A lysine sits in the middle of the site on this target, an ArsR/SmtB family transcription factor from Dyadobacter. A 92-residue minibinder meets that lysine with both its first helix and its third strand.

Target: MEIKDFNRVSKALSDRNRVLMLIEAAKQEWIEYSDLLLTFNLSQPTISHHIKILRDAGLLVIKKDGTRIRCSLGYQVIDELNYYLQELVNQRPRRS

Starting binder: PSAELNAAYPEIFWEAMEASDEAEDLGELRAALQRIVERLQEKYPGFRYANRIVDRPEDDEDDDDDDLGLEIGIFDANGRELSRVRNRWRRR

The two are predicted to dock like this:
């Protein structure tokens, strides 16, 4: 994960509603886009804005299945973020 | 929002996302948005549509320096805005 990718992901995570949307999407293997519209007390334009930000960061994967739009967590990006953060932790000075 | 609008909204979101993924410059983006409006008018003829590109997305509280905002407005027959799909496009 390059620093510019980390910055994009970090910016996407910096909003409370976007984090809650990721938590909701994590509850099952995939959910429909319509479920996000129904779950959050936000306007349709606000939700579409947030979902696009999450998708552009790779934190959501969005696929069309016929007339349905499916959303799932972007585990590749999440795994890369986790690895990036673990490298920082691994540089922590040890105390005797 | 009506049942017809709720049924169309995810597809309108999908179309805007594909346009923003595929466009390599502003001219391609404008052409893609116009094609979306034309397709939506055919498939969901009960609404009117207009696209808009803005220098700074409305309601973008966070961040972005150089992204353009993309909107597809959805209107009734009298021109009243019923909803919008909000999207973004990073300058290439």
């Amino acid at each position: 994960m390059e620093i510019k990718d980390f910055n994009r992901v970090s910016k996407a995570l910096s909003d409370r509603n976007r984090v809650l949307m990721l938590i909701e999407a994590a509850k099952q293997e995939w959910i429909e886009y319509s479920d996000l519209l129904l779950t959050f007390n936000l306007s349709q334009p606000t939700i579409s804005h947030h979902i696009k930000i999450l998708r552009d960061a790779g934190l959501l994967v969005i696929k069309k299945d016929g007339t349905r739009i499916r959303c799932s967590l972007g585990y590749q990006v999440i795994d890369e973020l986790n690895y990036y953060l673990q490298e920082l932790v691994n540089q922590r000075p040890r105390r005797s | 929002p009506s049942a017809e609008l709720n049924a169309a909204y995810p597809e309108i979101f999908w179309e805007a996302m594909e346009a923003s993924d595929e466009a390599e410059d502003l001219g391609e983006l404008r052409a893609a948005l116009q094609r979306i409006v034309e397709r939506l008018q055919e498939k969901y003829p009960g609404f009117r549509y207009a696209n808009r590109i803005v220098d700074r997305p409305e309601d973008d509280e966070d961040d972005d320096d150089d992204d353009l905002g993309l909107e597809i407005g959805i209107f009734d027959a009298n021109g009243r805005e019923l909803s919008r799909v909000r999207n973004r496009w990073r300058r290439r």

Every interface here is generated by a model, and every binding effect is predicted from those structures rather than measured. Each mutant is compared with the parent, the best design so far.

## Mutant 1

Problem: Does W14Y/M17Y, in the first helix, compromise recognition of the target?

Solution: Yes, predicted recognition suffers badly. In the parent, Trp14 lies against target Ile62, Lys63, Lys64 and Ile69, and Met17 against target Lys52, Arg55 and Ile62. The mutant cannot be placed reliably, and neither tyrosine can be blamed alone.

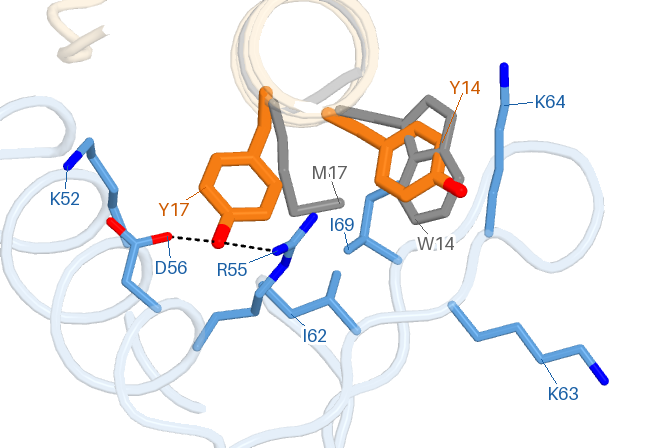
W14Y/M17Y, with old side chains gray, new ones orange and target residues, including Lys52, Arg55, Ile62 and Ile69, blue. Each close-up shows one of several predicted models, with close polar atoms joined by dashes; the description keeps to bonds found in a majority of the models.

## Mutant 2

Problem: Is E11L/R86H predicted to be the better binder?

Solution: No, it is predicted worse. Helix position 11, previously free, now reaches target Thr67 and Ile69. On the third strand, His86 keeps arginine's packing and backbone bond but loses its hydrogen bond to target His49, while binder Ser20 loses one to target Lys52. Those losses may outweigh the added packing.

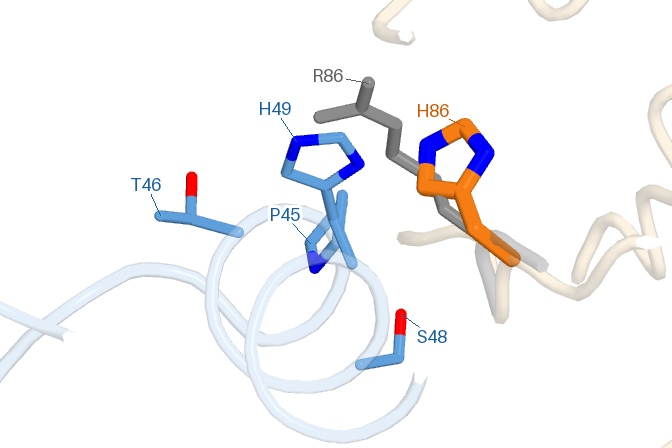
R86H beside target Pro45, Ser48 and His49.

## Mutant 3

Problem: If W14L were adopted, would it be worth keeping?

Solution: No, predicted binding declines steeply. Leucine still meets target Lys64 and Ile69 but no longer reaches Ile62 or Lys63. Covering these target strands probably takes tryptophan's broad ring, and hydrophobicity alone seems insufficient.

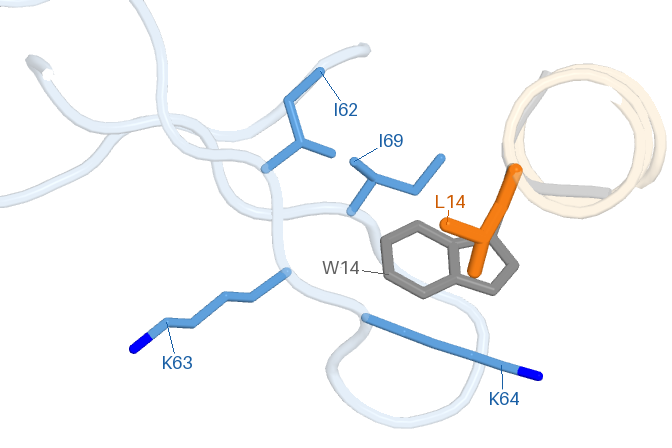
W14L against target Ile62, Lys63, Lys64 and Ile69.

## Mutant 4

Problem: What does V54A/L68D do to affinity for the target?

Solution: It greatly reduces predicted affinity. These positions, on the binder's first and second strands, make no steady target contact before or after. Elsewhere, binder Asn87 loses its hydrogen bond to target Lys52, and binder Arg86 leaves target Pro45. Removing hydrophobic bulk and adding charge may unsettle the supporting sheet.

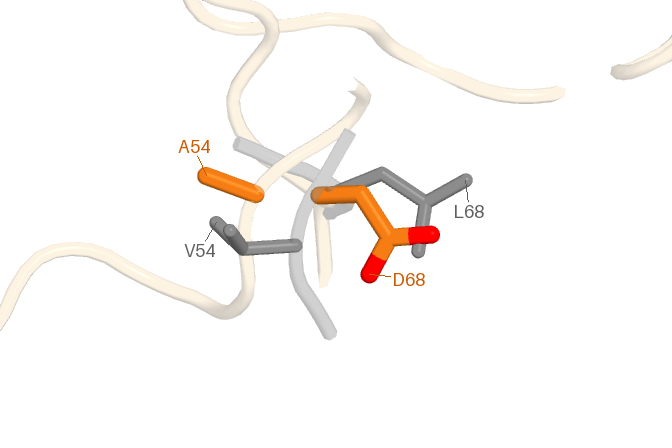
V54A/L68D, with no target residue near enough to show.

## Mutant 5

Problem: Does F13Y/D63Q compromise recognition?

Solution: Yes, modelled recognition is severely compromised, and no dependable complex emerges. The parent's Phe13 nestles among target Tyr33, Ser48, Ile51, Lys52 and Ile62, whereas its loop residue Asp63 only grazes target Lys11. An added hydroxyl may suit that largely nonpolar pocket poorly, though this pair does not isolate it.

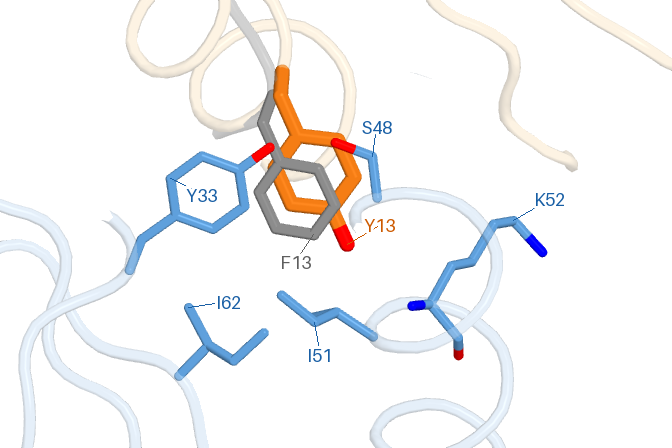
F13Y among target Tyr33, Ile51, Lys52 and Ile62.

## Mutant 6

Problem: Is V85K/R90A, on the third strand, predicted to bind better?

Solution: No, it is predicted far worse. The parent's Val85 hardly meets target Ser48, and its Arg90 sits near the like-charged target Arg8. Removing that repulsion ought to help, so these contacts do not explain the result, and the mutant's placement is uncertain.

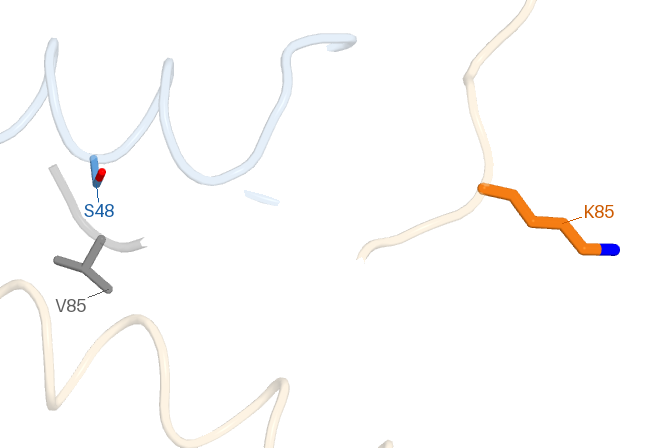
V85K near target Ser48, with the mutant laid onto the parent's pose.

## Mutant 7

Problem: Would D21Q be worth keeping for binding purposes?

Solution: No, computed binding falls sharply. The parent's Asp21, in the first helix, forms a salt bridge with target Arg55. Glutamine is polar but neutral, and the mutant finds no convincing position, suggesting that the charge pair anchors the helix.

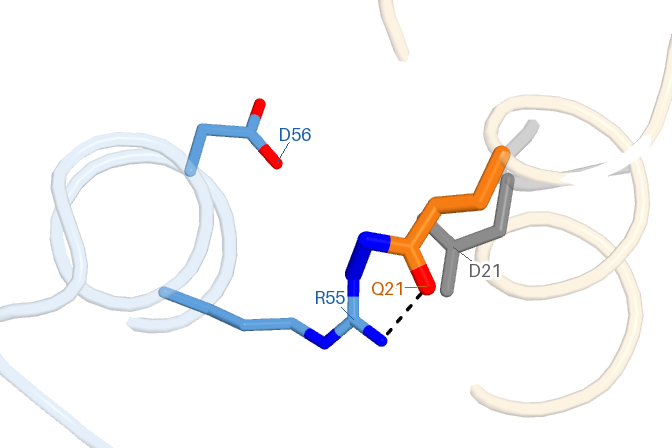
D21Q beside target Arg55 and Asp56.

## Mutant 8

Problem: What does P10Q/S83N do to affinity?

Solution: It raises predicted affinity, and this mutant becomes the parent. On the third strand, Ser83 only brushes target Gln44 and Pro45, whereas the longer Asn83 packs against that glutamine and hydrogen-bonds to it. In the helix, Gln10 keeps proline's contact with target Tyr33 but gives up target Ile69, which binder Phe13 now touches. The new bond plausibly helps, although either replacement could contribute.

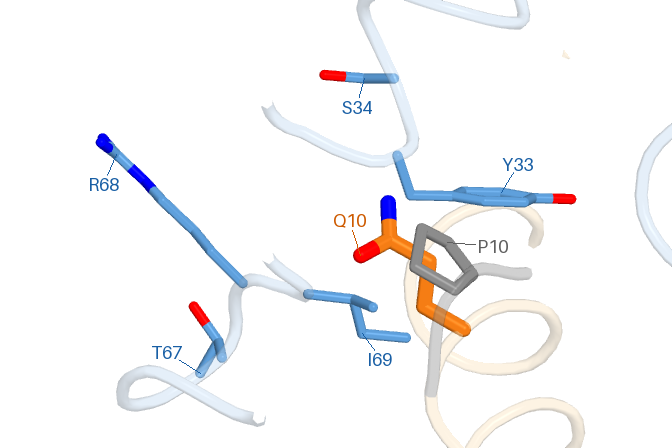
P10Q near target Tyr33, Ser34 and Ile69.

## Mutant 9

Problem: Does D62E/N83A compromise recognition of the target?

Solution: Yes, predicted recognition is weaker. Ala83 cannot make asparagine's hydrogen bond to target Gln44 and scarcely reaches it. In the binder's loop, Glu62 largely loses aspartate's packing against target Lys11. Either loss may matter, and new contacts from binder Tyr9 to target Tyr33 and Leu37 apparently do not compensate.

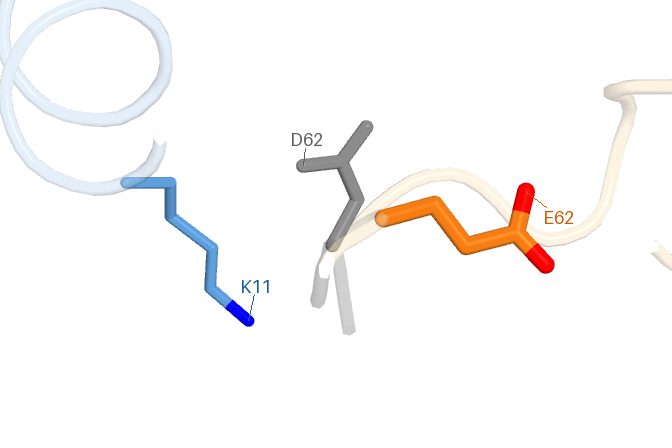
D62E beside target Lys11.

## Mutant 10

Problem: Is M17S/R86Y expected to be the better binder?

Solution: No, it is predicted much worse, with no trustworthy docking. The parent's Met17 rests on target Lys52 and Arg55, and its Arg86 on target Pro45 and His49. Serine is probably too short to replace methionine, and tyrosine may fit poorly, but their effects cannot be separated.

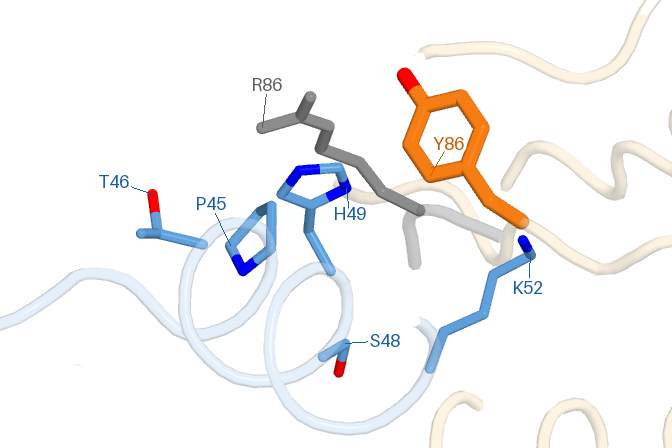
R86Y near target Pro45, Ser48, His49 and Lys52.

## Mutant 11

Problem: If N83Q/R86L were adopted, would it be worth keeping?

Solution: No, modelled binding drops a long way. Gln83 still touches target Gln44 but loses the hydrogen bond, perhaps because its amide sits farther out. Leu86 preserves arginine's contacts with target Pro45, Ser48 and His49, yet binder Arg88 loses its packing on target Ile53 and its salt bridge to target Asp56. The strand may be seated less well overall.

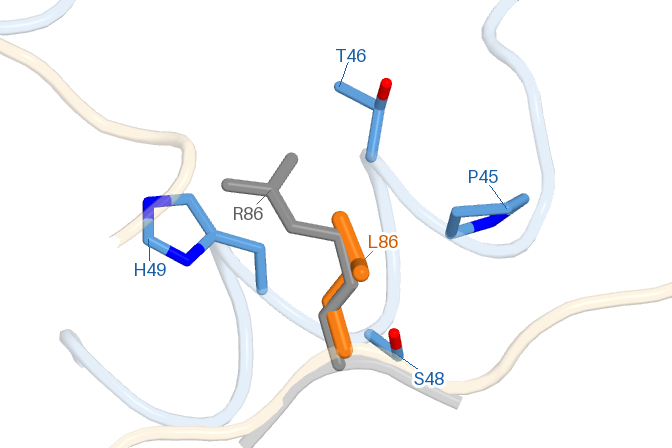
R86L beside target Pro45, Ser48 and His49.

## Mutant 12

Problem: What happens to affinity with S20Q/D62N?

Solution: Predicted affinity is greatly reduced. In the helix, Gln20 loses serine's hydrogen bond to target Lys52, and in the loop, Asn62 lets go of target Lys11. Backbone bonds from binder Arg86 and Arg88 to target Ser48 and Lys52 also disappear. The larger glutamine may disturb the middle of the site, though it is not tested alone.

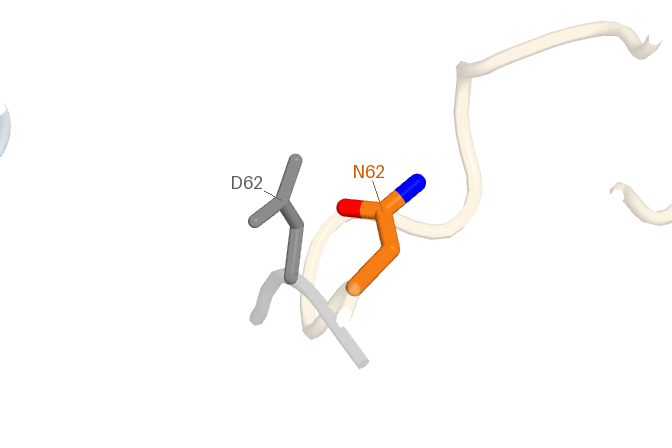
D62N, with the parent laid onto the mutant's pose and no target residue close enough to draw.

## Mutant 13

Problem: Does Y9H, in the first helix, compromise recognition?

Solution: No, predicted recognition improves, and this mutant becomes the parent. Binder Tyr9 hydrogen-bonds to target Ser48 and the backbone of target Gln44. His9 stays against that glutamine but bonds instead to target Tyr33 and packs against it, so the smaller ring may fit this corner better. Binder Met17 also trades target Lys52 for Ile62.

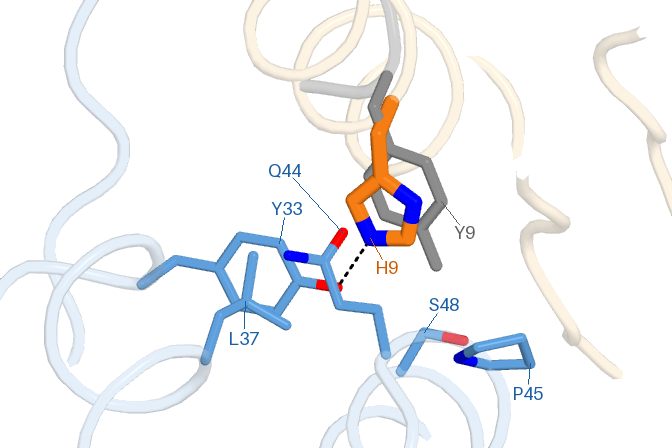
Y9H among target Tyr33, Leu37, Gln44 and Ser48.

## Mutant 14

Problem: Is D64A predicted to be the better binder?

Solution: No, it is predicted comparable, and the parent stays. The binder's loop residue Asp64 only skims target Lys11, and alanine makes no lasting contact. So marginal an interaction probably contributes little.

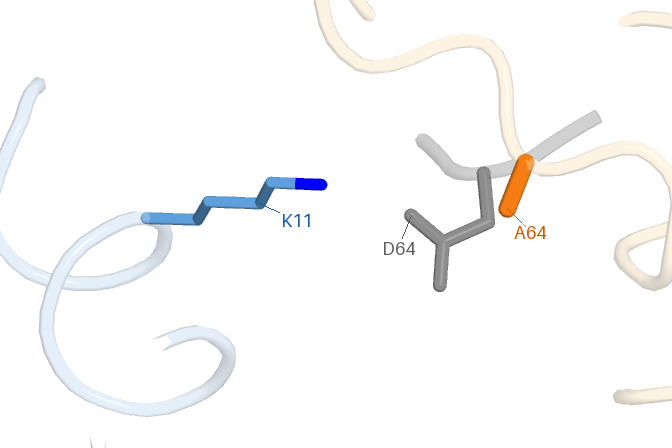
D64A near target Lys11.

## Mutant 15

Problem: Would D63T be worth adopting?

Solution: Not especially; predicted binding barely changes. Neither side chain at this loop position engages the target steadily. Binder Asp62 gains contact with target Ile53, while binder Arg88 nears the like-charged target Lys52, shifts that may be minor or may cancel.

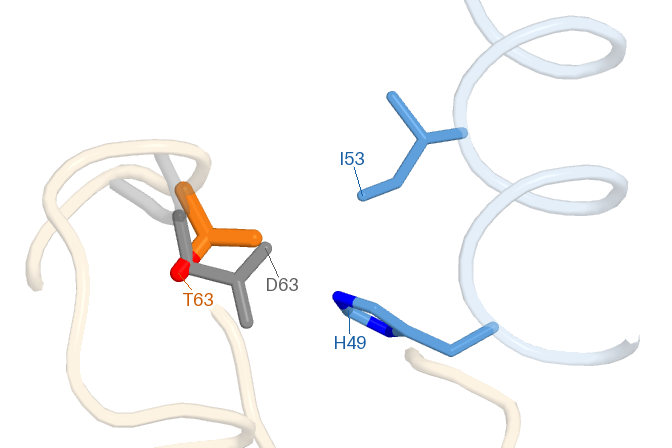
D63T with target His49 and Ile53.

## Mutant 16

Problem: What does D62F do to affinity for the target?

Solution: It leaves predicted affinity about the same and is not carried forward. Phenylalanine packs against target Lys11 and Ile53, where aspartate only grazes the lysine. Added contact from a presumably flexible loop may bring little net benefit.

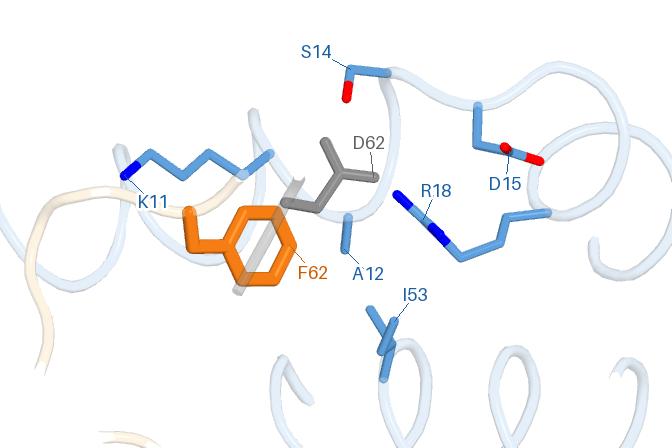
D62F near target Lys11, Asp15, Arg18 and Ile53.

## Mutant 17

Problem: Does F13N compromise recognition of the target?

Solution: Yes, predicted recognition deteriorates severely. The parent's Phe13 fills the space among target Tyr33, Ser48, Ile51, Ile62 and Ile69. With asparagine, no reliable arrangement is found, probably because a small polar amide cannot replace the ring's hydrophobic packing.

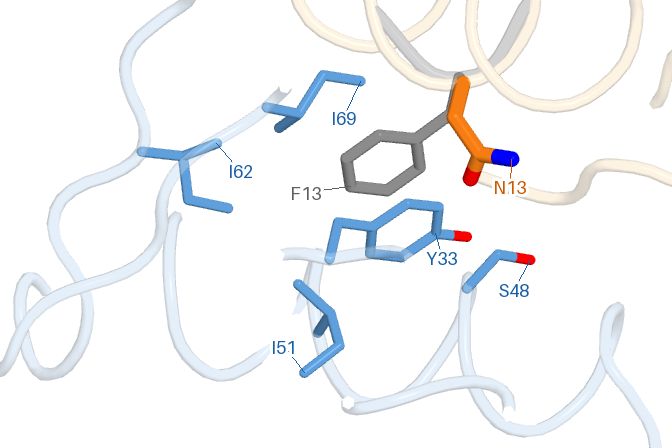
F13N among target Tyr33, Ile51, Ile62 and Ile69, with the mutant laid onto the parent's pose.

## What the target wants

The best design carries Y9H/P10Q/S83N. It is predicted to bind far better than the start, and its interface is modelled with confidence.

Final binder: PSAELNAAHQEIFWEAMEASDEAEDLGELRAALQRIVERLQEKYPGFRYANRIVDRPEDDEDDDDDDLGLEIGIFDANGRELNRVRNRWRRR

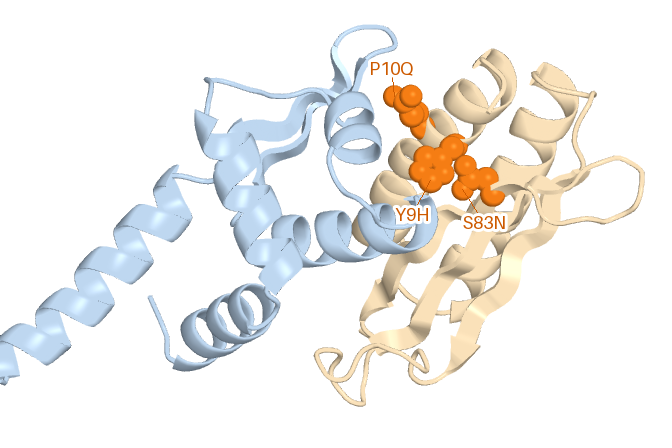
The final complex, with the target pale blue, the binder pale orange and the Y9H/P10Q/S83N side chains as orange spheres.

In the binder's first helix, the predictions favor phenylalanine at 13 for the pocket, tryptophan at 14 across the target's strands, and aspartate at 21 opposite target Arg55. They also prefer histidine to tyrosine at 9, beside target Tyr33. Single replacements support all four choices. Binder Gln10, Met17 and Ser20 are favored too, but only on the evidence of paired replacements.

Along the third strand, the favored design has Asn83 bonding to target Gln44 and Arg86 lying over target Pro45 and His49, again judged from pairs. Binder Ser20, Asn87 and the backbone of Arg88 all hydrogen-bond to target Lys52, while that arginine's side chain pairs with target Asp56.

The predictions argue against shrinking the aromatic anchors or neutralizing binder Asp21, and more tentatively against putting charges in place of hydrophobic strand residues. Single replacements at binder loop positions 62 to 64 are tolerated but offer no clear predicted gain.